Q: The target is a hemerythrin-like domain-containing protein from Pseudonocardiaceae.

Target sequence: MTLGELAAVPTPDPGVRLSRERLWDEGTRPRAPHDPGGRGYTPRQQAAGRRLIEVHDLIRAELAQLRGLLADLESGVLGAAAARDRLHTLVLRRAGTPTGGYCQAFCRLVVLHHHREDTDVFPGLRRFDPRLGAVVDRLEAEHTALHGLVDRIDRVLVEQPLDPARLRAAVDLLTDALLSHLSYEEHELVEPLARLWG

Starting nanobody, numbered sequentially like the target: EVQLVESGGGLVQTGGSLRLSCTASGSISRFLIMGWYRQVPGTQYELVAGIYEEGYTLYEDSVKGRFTISRDNAKNTLYLQMNSLKPEDTGMYYCAGLDESTMFLSWGQGTQVTVSS

Predicted starting complex, target first:
């Protein structure tokens, strides 16, 4: 079996900040020791490291869709009722998913991903490498804050009339926080996950 | 464990159409989202289109209005209708599904799409 470099490369945070508000202080994020990739990884380890980024890329695609919808709403191309319809799904309400407003279809991916991380992946990482404990604690705290912001967006979406400025403010903050969070998680966890799952 | 098998790729002229199919060995209701990805060799995978079990869809900007994703749960099959094809649509197209219980993607083996001028 030929060993290779870890092919999964964390997605950089673009560094652009759209909101003046902050959910957290990024400067206080803990870092954990990592095993440098100098000795190589098996094909199975390489595949395992990619899994996190693959899910995060779906989340990034959903965020891009949300931002496009907001732009259409602001320009008048899309009315408020049509915007709510794009975000709403009756199936989520009927399938026993937590009830809420219009953001449920978009937010379902984020919420389910974080739920699996908090209940399965993160406990596994703590057992695998206790040096990751502080990083995992911080990621869980960021999940809580992000879910609060998702709830805030949902509340704005159900307002009559819909206030596009309040929606823009919340979506900009979500964009900043979520992209920063995903990059931080990838930077810290892709290599340990390659070893744990490989 | 669910295997995904793509078909329908091939060579087509600019402006032409293709329909990709992805048949699963088990129920596709297990997937939170299914989608089509494409890759030009040496580049990252790009999500082209996705569809949730309940029918909510998403599309990459460059294919909006030209591509249509759909699913047939009874046949355990995902489709991608590709119209008005351009040379930049050339690539290997992969079917993938995000398993709701594991939150991992299951991948097909891919089907080649080549759009000639």
């Amino acid at each position: 079996m030929t060993l290779g470099e870890l092919a999964a490369v964390p997605t950089p945070d673009p560094g652009v900040r759209l909101s003046r508000e902050r959910l957290w202080d990024e400067g206080t994020r803990p870092r954990a020791p990592h095993d440098p990739g100098g000795r190589g990884y098996t094909p199975r380890q390489q595949a395992a490291g990619r899994r996190l980024i693959e899910v995060h890329d779906l989340i990034r695609a959903e965020l891009a869709q949300l931002r496009g919808l907001l732009a259409d709403l602001e320009s008048g191309v899309l009315g408020a009722a049509a915007a709510r319809d794009r975000l709403h799904t009756l199936v989520l309400r009927r399938a026993g998913t937590p009830t809420g407003g219009y953001c449920q279809a978009f937010c379902r991916l984020v919420v389910l991903h974080h739920h699996r991380e908090d209940t399965d992946v993160f406990p596994g990482l703590r057992r695998f490498d206790p040096r990751l404990g502080a990083v995992v604690d911080r990621l869980e705290a960021e999940h809580t804050a992000l879910h609060g912001l998702v709830d805030r967006i949902d509340r704005v979406l159900v307002e009559q009339p819909l206030d596009p400025a309040r929606l823009r403010a919340a979506v900009d903050l979500l964009t900043d926080a979520l992209l920063s969070h995903l990059s931080y998680e990838e930077h810290e966890l892709v290599e340990p996950l390659a070893r744990l799952w490989g | 464990e669910v295997q995904l098998v793509e078909s329908g790729g091939g060579l087509v002229q600019t402006g032409g159409s293709l329909r990709l199919s992805c048949t699963a060995s088990g129920s596709i209701s297990r997937f939170l989202i299914m989608g089509w990805y494409r890759q030009v060799p040496g580049t990252q995978y790009e999500l082209v289109a996705g569809i949730y079990e309940e029918g909510y869809t998403l599309y990459e900007d460059s294919v909006k209005g030209r591509f249509t994703i759909s699913r047939d749960n009874a046949k355990n099959t995902l489709y991608l209708q590709m119209n008005s094809l351009k040379p930049e649509d050339t690539g290997m197209y992969y079917c993938a599904g995000l398993d709701e219980s594991t939150m991992f993607l299951s991948w097909g083996q891919g089907t080649q799409v080549t759009v000639s001028s």

A: Every structure and change in binding described here is predicted, not measured.

Q: Round 1 makes L98Y, M103Y and L105R in the nanobody's CDR3. Would this variant be predicted to bind less well than the start?

A: Yes, far less well. Originally L98 grazes the target's V55, L58 and L109, M103 rests against its L112, H113 and R116, and L105 meets its E54. The larger side chains may not fit, but no reliable complex emerges to check. The start remains the reference.

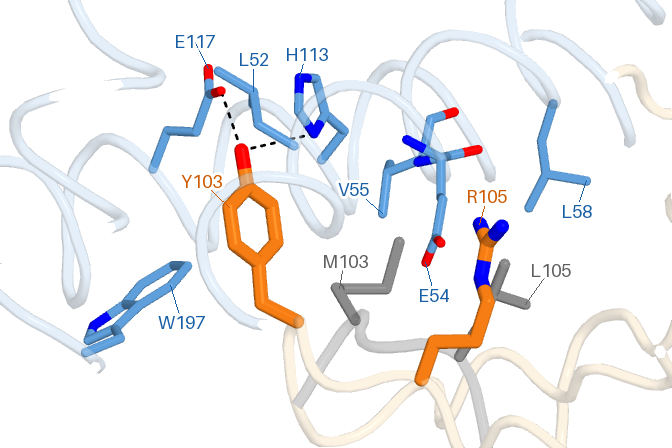
M103Y and L105R near the target's H113 and E54, with old side chains gray, new ones orange and target residues blue. The close-ups each come from a single predicted structure, whose polar contacts are dashed; the text goes by what most predictions agree on, which may be fewer bonds.

Q: With L98I and L105I, is predicted binding tightened or loosened?

A: Loosened greatly, with no convincing placement of the nanobody. Isoleucine is just as hydrophobic but branches closer to the backbone, so shape may matter near the target's E54 and V55.

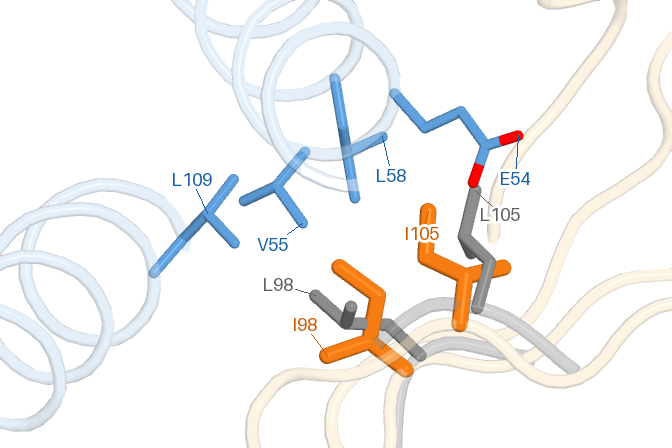
L98I and L105I by the target's E54, V55, L58 and L109.

Q: What happens to modelled binding with L32D in CDR1, E54D in CDR2 and L105F?

A: It probably deteriorates sharply, and docking becomes uncertain. L32D puts charge against the target's L109 and L112, while E54D shortens a side chain salt-bridged to its R108. No single edit can be blamed.

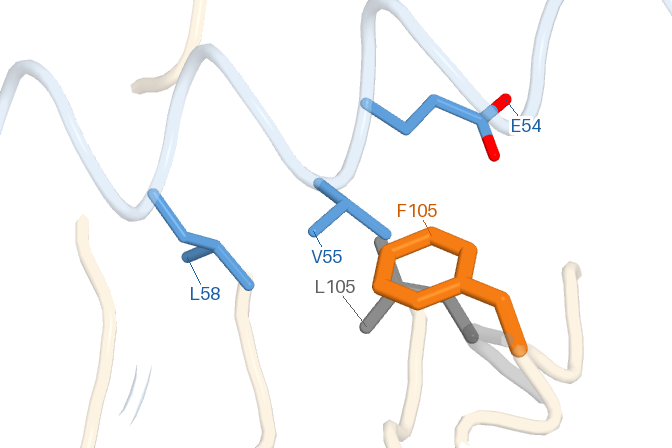
L105F beside the target's E54, V55 and L58.

Q: Sort I33R in CDR1, plus E54Y, by prediction: stronger binder, weaker binder or no change?

A: Much weaker, without a dependable pose. A charge replaces the isoleucine lying against the target's L58, a plausible mismatch, and tyrosine cannot keep the salt bridge to its R108.

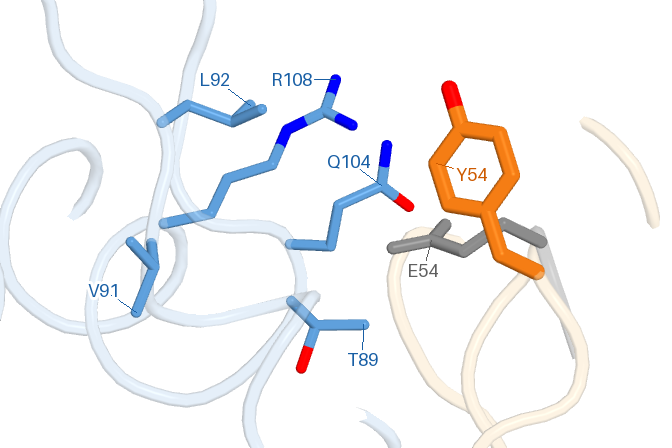
E54Y near the target's V91, Q104 and R108.

Q: Up, down or flat: predicted binding after I33K, with Y52N in CDR2?

A: Far down, with no trustworthy complex. Charge again replaces the hydrophobic contact with the target's L58, and the nanobody gives up a ring that packs against and hydrogen-bonds to the target's E62.

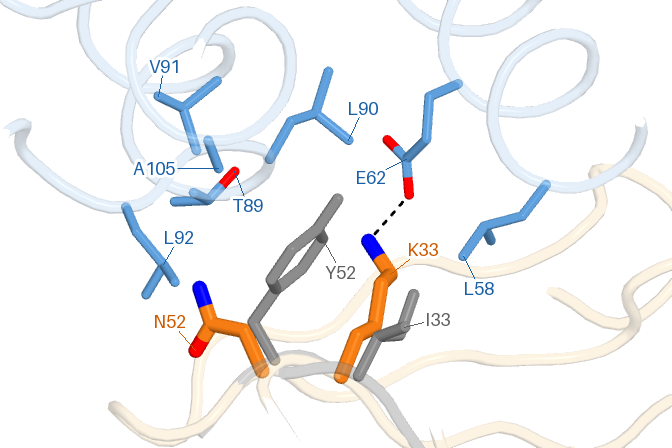
I33K and Y52N near the target's L58 and E62.

Q: Would R30S in CDR1 with E53Q in CDR2 be expected to bind less well?

A: No, about as well. Neither original residue holds a steady contact, and of the replacements only Q53 brushes the target, at R108. The reference is unchanged.

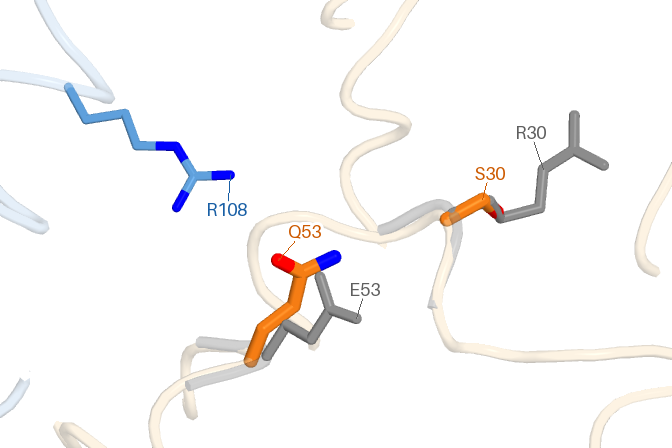
R30S and E53Q, with the target's R108.

Q: Do Y56R in CDR2 and E100M in CDR3 tighten or loosen modelled binding?

A: They tighten it, by the look of it, and become part of the reference. Y56 leans on the target's A105; arginine instead forms a salt bridge with its E62 and hydrogen bonds to its Q65 and F106 backbone. These may outweigh the losses: the nanobody's positions 100 and 54 no longer bridge to the target's R108, and its Y59 drops a backbone hydrogen bond to the target's Q65.

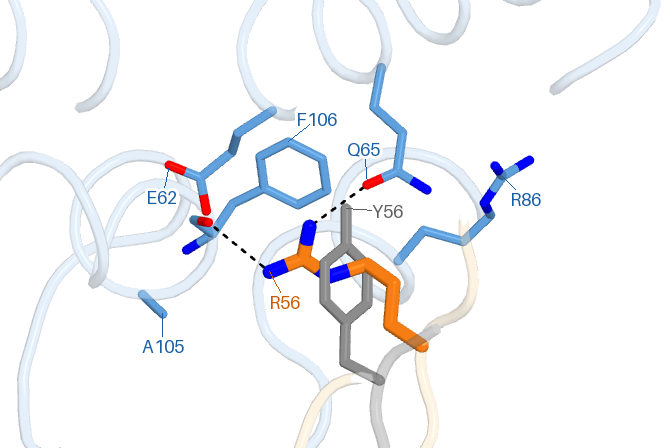
Y56R among the target's E62, Q65 and F106.

Q: What happens to predicted binding with E53D and L105F?

A: It probably improves, and both are kept. In the reference, E53 pairs with the target's R94 and R108; aspartate retains only R108. Phenylalanine extends the leucine's packing from the target's E54 to V55, perhaps covering that helix better. L105F also features in round 3, so the accompanying edits or the background evidently matter.

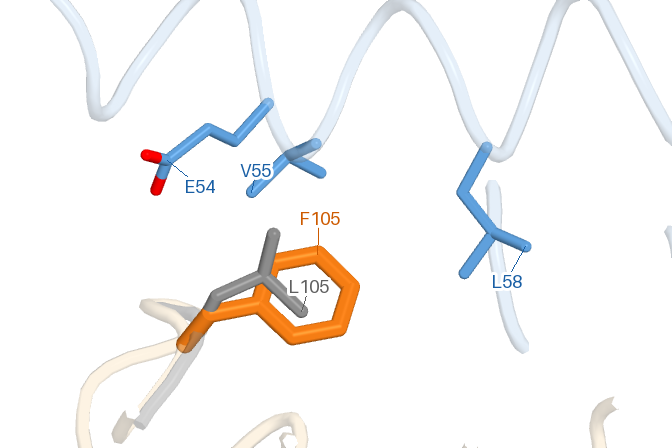
L105F against the target's E54, V55 and L58.

Q: Is G55A in CDR2, with T102V and M103L in CDR3, a predicted stronger binder, weaker binder or no change?

A: Far weaker, with no credible docking. G55 has no lasting target contact, though glycine may permit a loop turn. T102 only skims the target's R116, and M103 lies along its L112, H113 and R116. The cause stays unresolved.

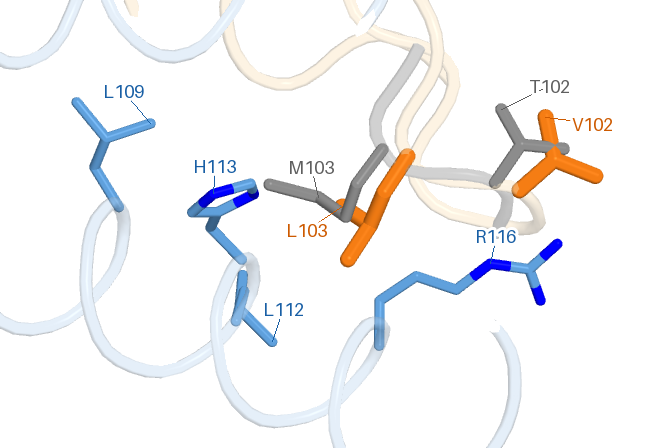
T102V and M103L laid onto the earlier design's pose, near the target's L112, H113 and R116.

Q: Up, down or flat for predicted binding after L32Q, R56L and M103W?

A: Steeply down, and the pose is unreliable. Glutamine brings polarity beside the target's L109, leucine cannot bridge to its E62, and tryptophan may crowd its L112 and H113.

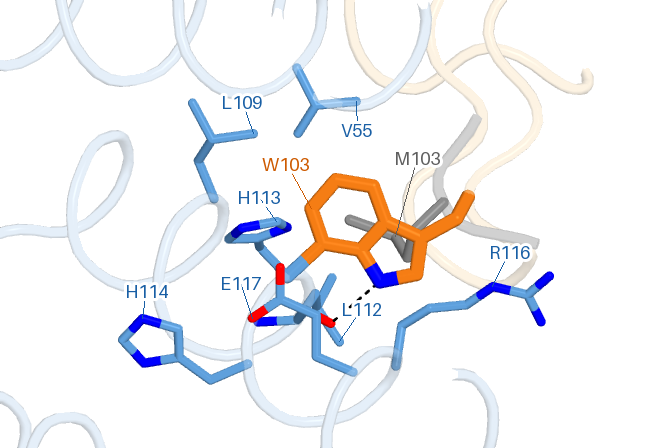
M103W near the target's L112, H113 and R116.

Q: Would R30S with F104E in CDR3 bind less well in the model?

A: Yes, less well. F104 packs against the target's R51 and W197. Glutamate gains salt bridges to its R51 and R116 but loses W197. Position 30 still makes no steady contact, suggesting that the ring is worth more than the charge pairs.

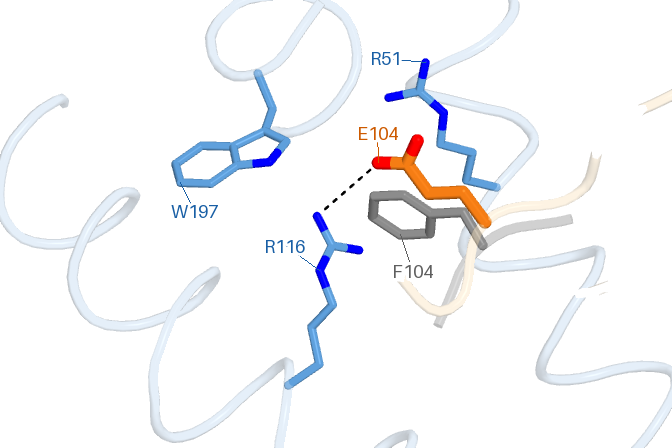
F104E with the target's R51, R116 and W197.

Q: With R56S and L58M in CDR2, is predicted binding tightened or loosened?

A: Seemingly neither, so the reference stands. Serine gives up the salt bridge to the target's E62 and just reaches its A105. Methionine, however, packs against the target's A61, E62 and Q65, where leucine only grazes E62, and the nanobody's Y59 regains its hydrogen bond. Gains may offset losses.

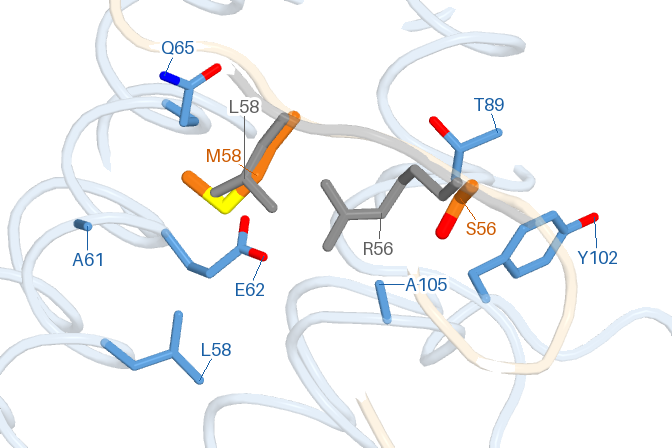
R56S and L58M near the target's A61, E62, Q65 and A105.

Q: What happens to computed binding with I33L, E54M and, in CDR3, S101R?

A: It probably improves, giving a new reference. L33 keeps the contact with the target's L58. Position 54 trades packing on the target's V91 for a light touch on R108, and position 101 loses a backbone hydrogen bond to its R116. These contacts hardly explain the gain, though new packing of the nanobody's framework Y45 on the target's L3 and L6 may contribute.

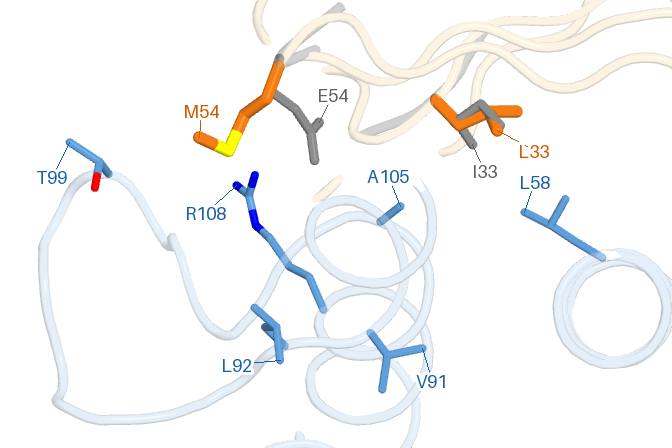
I33L and E54M near the target's L58, V91 and R108.

Q: Which predicted bin takes R56N with R101Y: stronger, weaker or no change?

A: Weaker. Position 101 merely skims the target's R116 either way. Asparagine loses the arginine's salt bridge to the target's E62 and its packing on L90, the likelier cause, and the nanobody's L58 also stops packing on that glutamate.

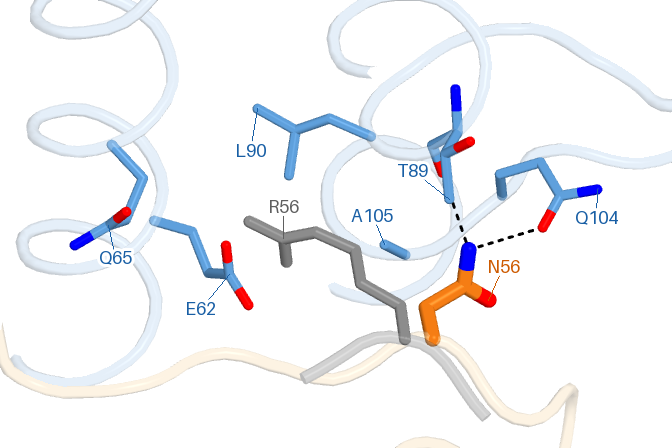
R56N near the target's E62, T89, L90 and A105.

Q: Up, down or flat: modelled binding after R56A and M103L?

A: Far down. Leucine keeps the methionine's three target partners, but alanine forfeits the bridge to the target's E62, and the framework loses its hold on the target's L3 and L6. The edits' shares cannot be separated.

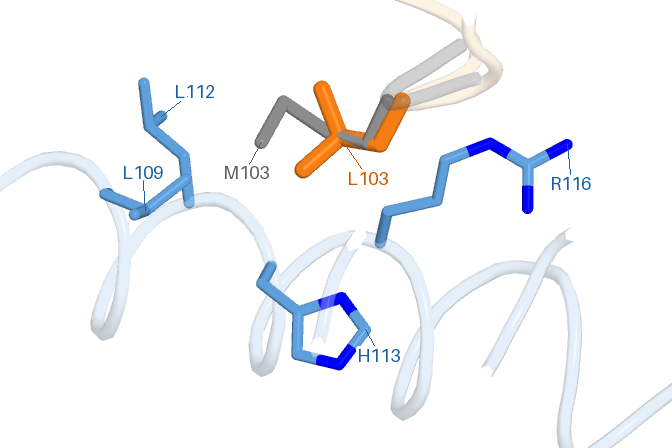
M103L against the target's L112, H113 and R116.

Q: Would D53S with F105W be predicted to bind less well?

A: Yes, far less well, with no settled pose. Serine removes the charge paired with the target's R108, and tryptophan may be too bulky where phenylalanine fits against its E54, V55 and L58.

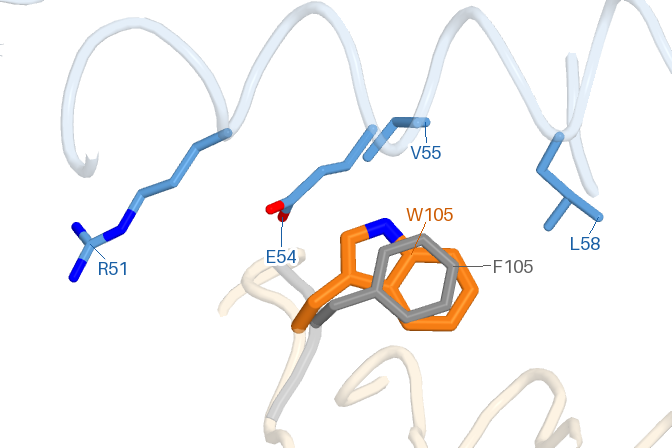
F105W laid onto the earlier design's pose, by the target's E54, V55 and L58.

Q: Do L32D and F104T tighten or loosen expected binding?

A: They appear to loosen it greatly, leaving no reliable complex. Both replace hydrophobic packing with polar groups, one at the target's L109 and L112, the other at its R51 and W197.

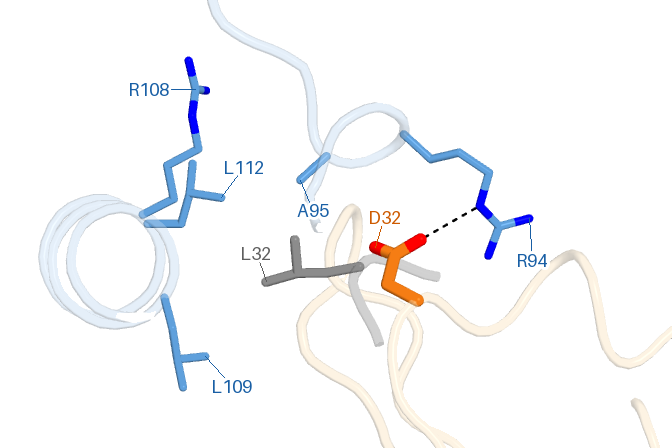
L32D near the target's R108, L109 and L112.

Q: What happens to predicted binding with L33V, T102V and F104N?

A: It probably deteriorates severely, and placement is again uncertain. Valine may fall short of the target's L58, and asparagine removes the ring against its W197. T102 hydrogen-bonds to the target's R116 through backbone, which valine could in principle preserve.

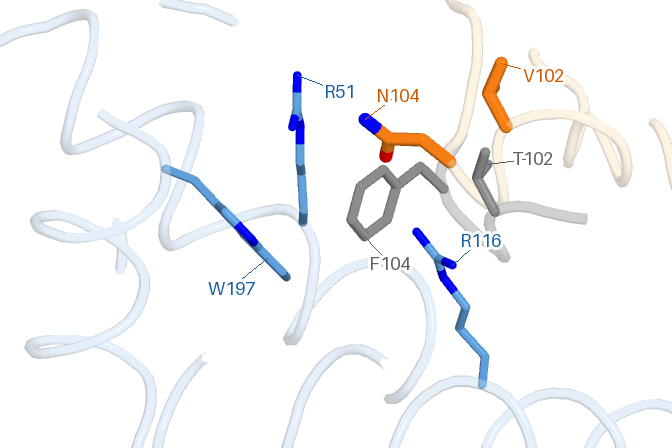
T102V and F104N laid onto the earlier design's pose, near the target's R51, R116 and W197.

Q: Which design comes out best?

A: The round 13 reference, carrying I33L, E53D, E54M, Y56R, E100M, S101R and L105F. It has a confidently modelled interface and is predicted to bind far better than the start.

Final sequence: EVQLVESGGGLVQTGGSLRLSCTASGSISRFLLMGWYRQVPGTQYELVAGIYDMGRTLYEDSVKGRFTISRDNAKNTLYLQMNSLKPEDTGMYYCAGLDMRTMFFSWGQGTQVTVSS

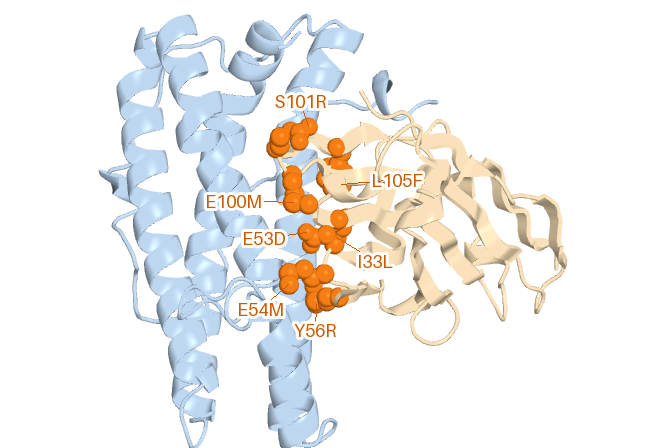
The final complex, with the target pale blue, the nanobody pale orange and changed side chains as orange spheres.

Q: What does this target want from a binder?

A: The predictions favor hydrophobic side chains against its helices: the nanobody's L32 on the target's L109 and L112, leucine or isoleucine at 33 on its L58, M103 on its L112 and H113, F104 on its R51 and W197, and F105 on its E54, V55 and L58. Framework tyrosines 45 and 94 cover the target's L3.

They also favor an acid at nanobody position 53 for the target's R108, and Y52 and R56 for its E62, although serine at 56 is tolerated alongside M58.

Variants with polar or charged residues at 32, 33 or 104, aromatics at 103, or tryptophan at 105 all fare worse in prediction. Those are the changes to avoid, bearing in mind that every round combines edits and none is isolated.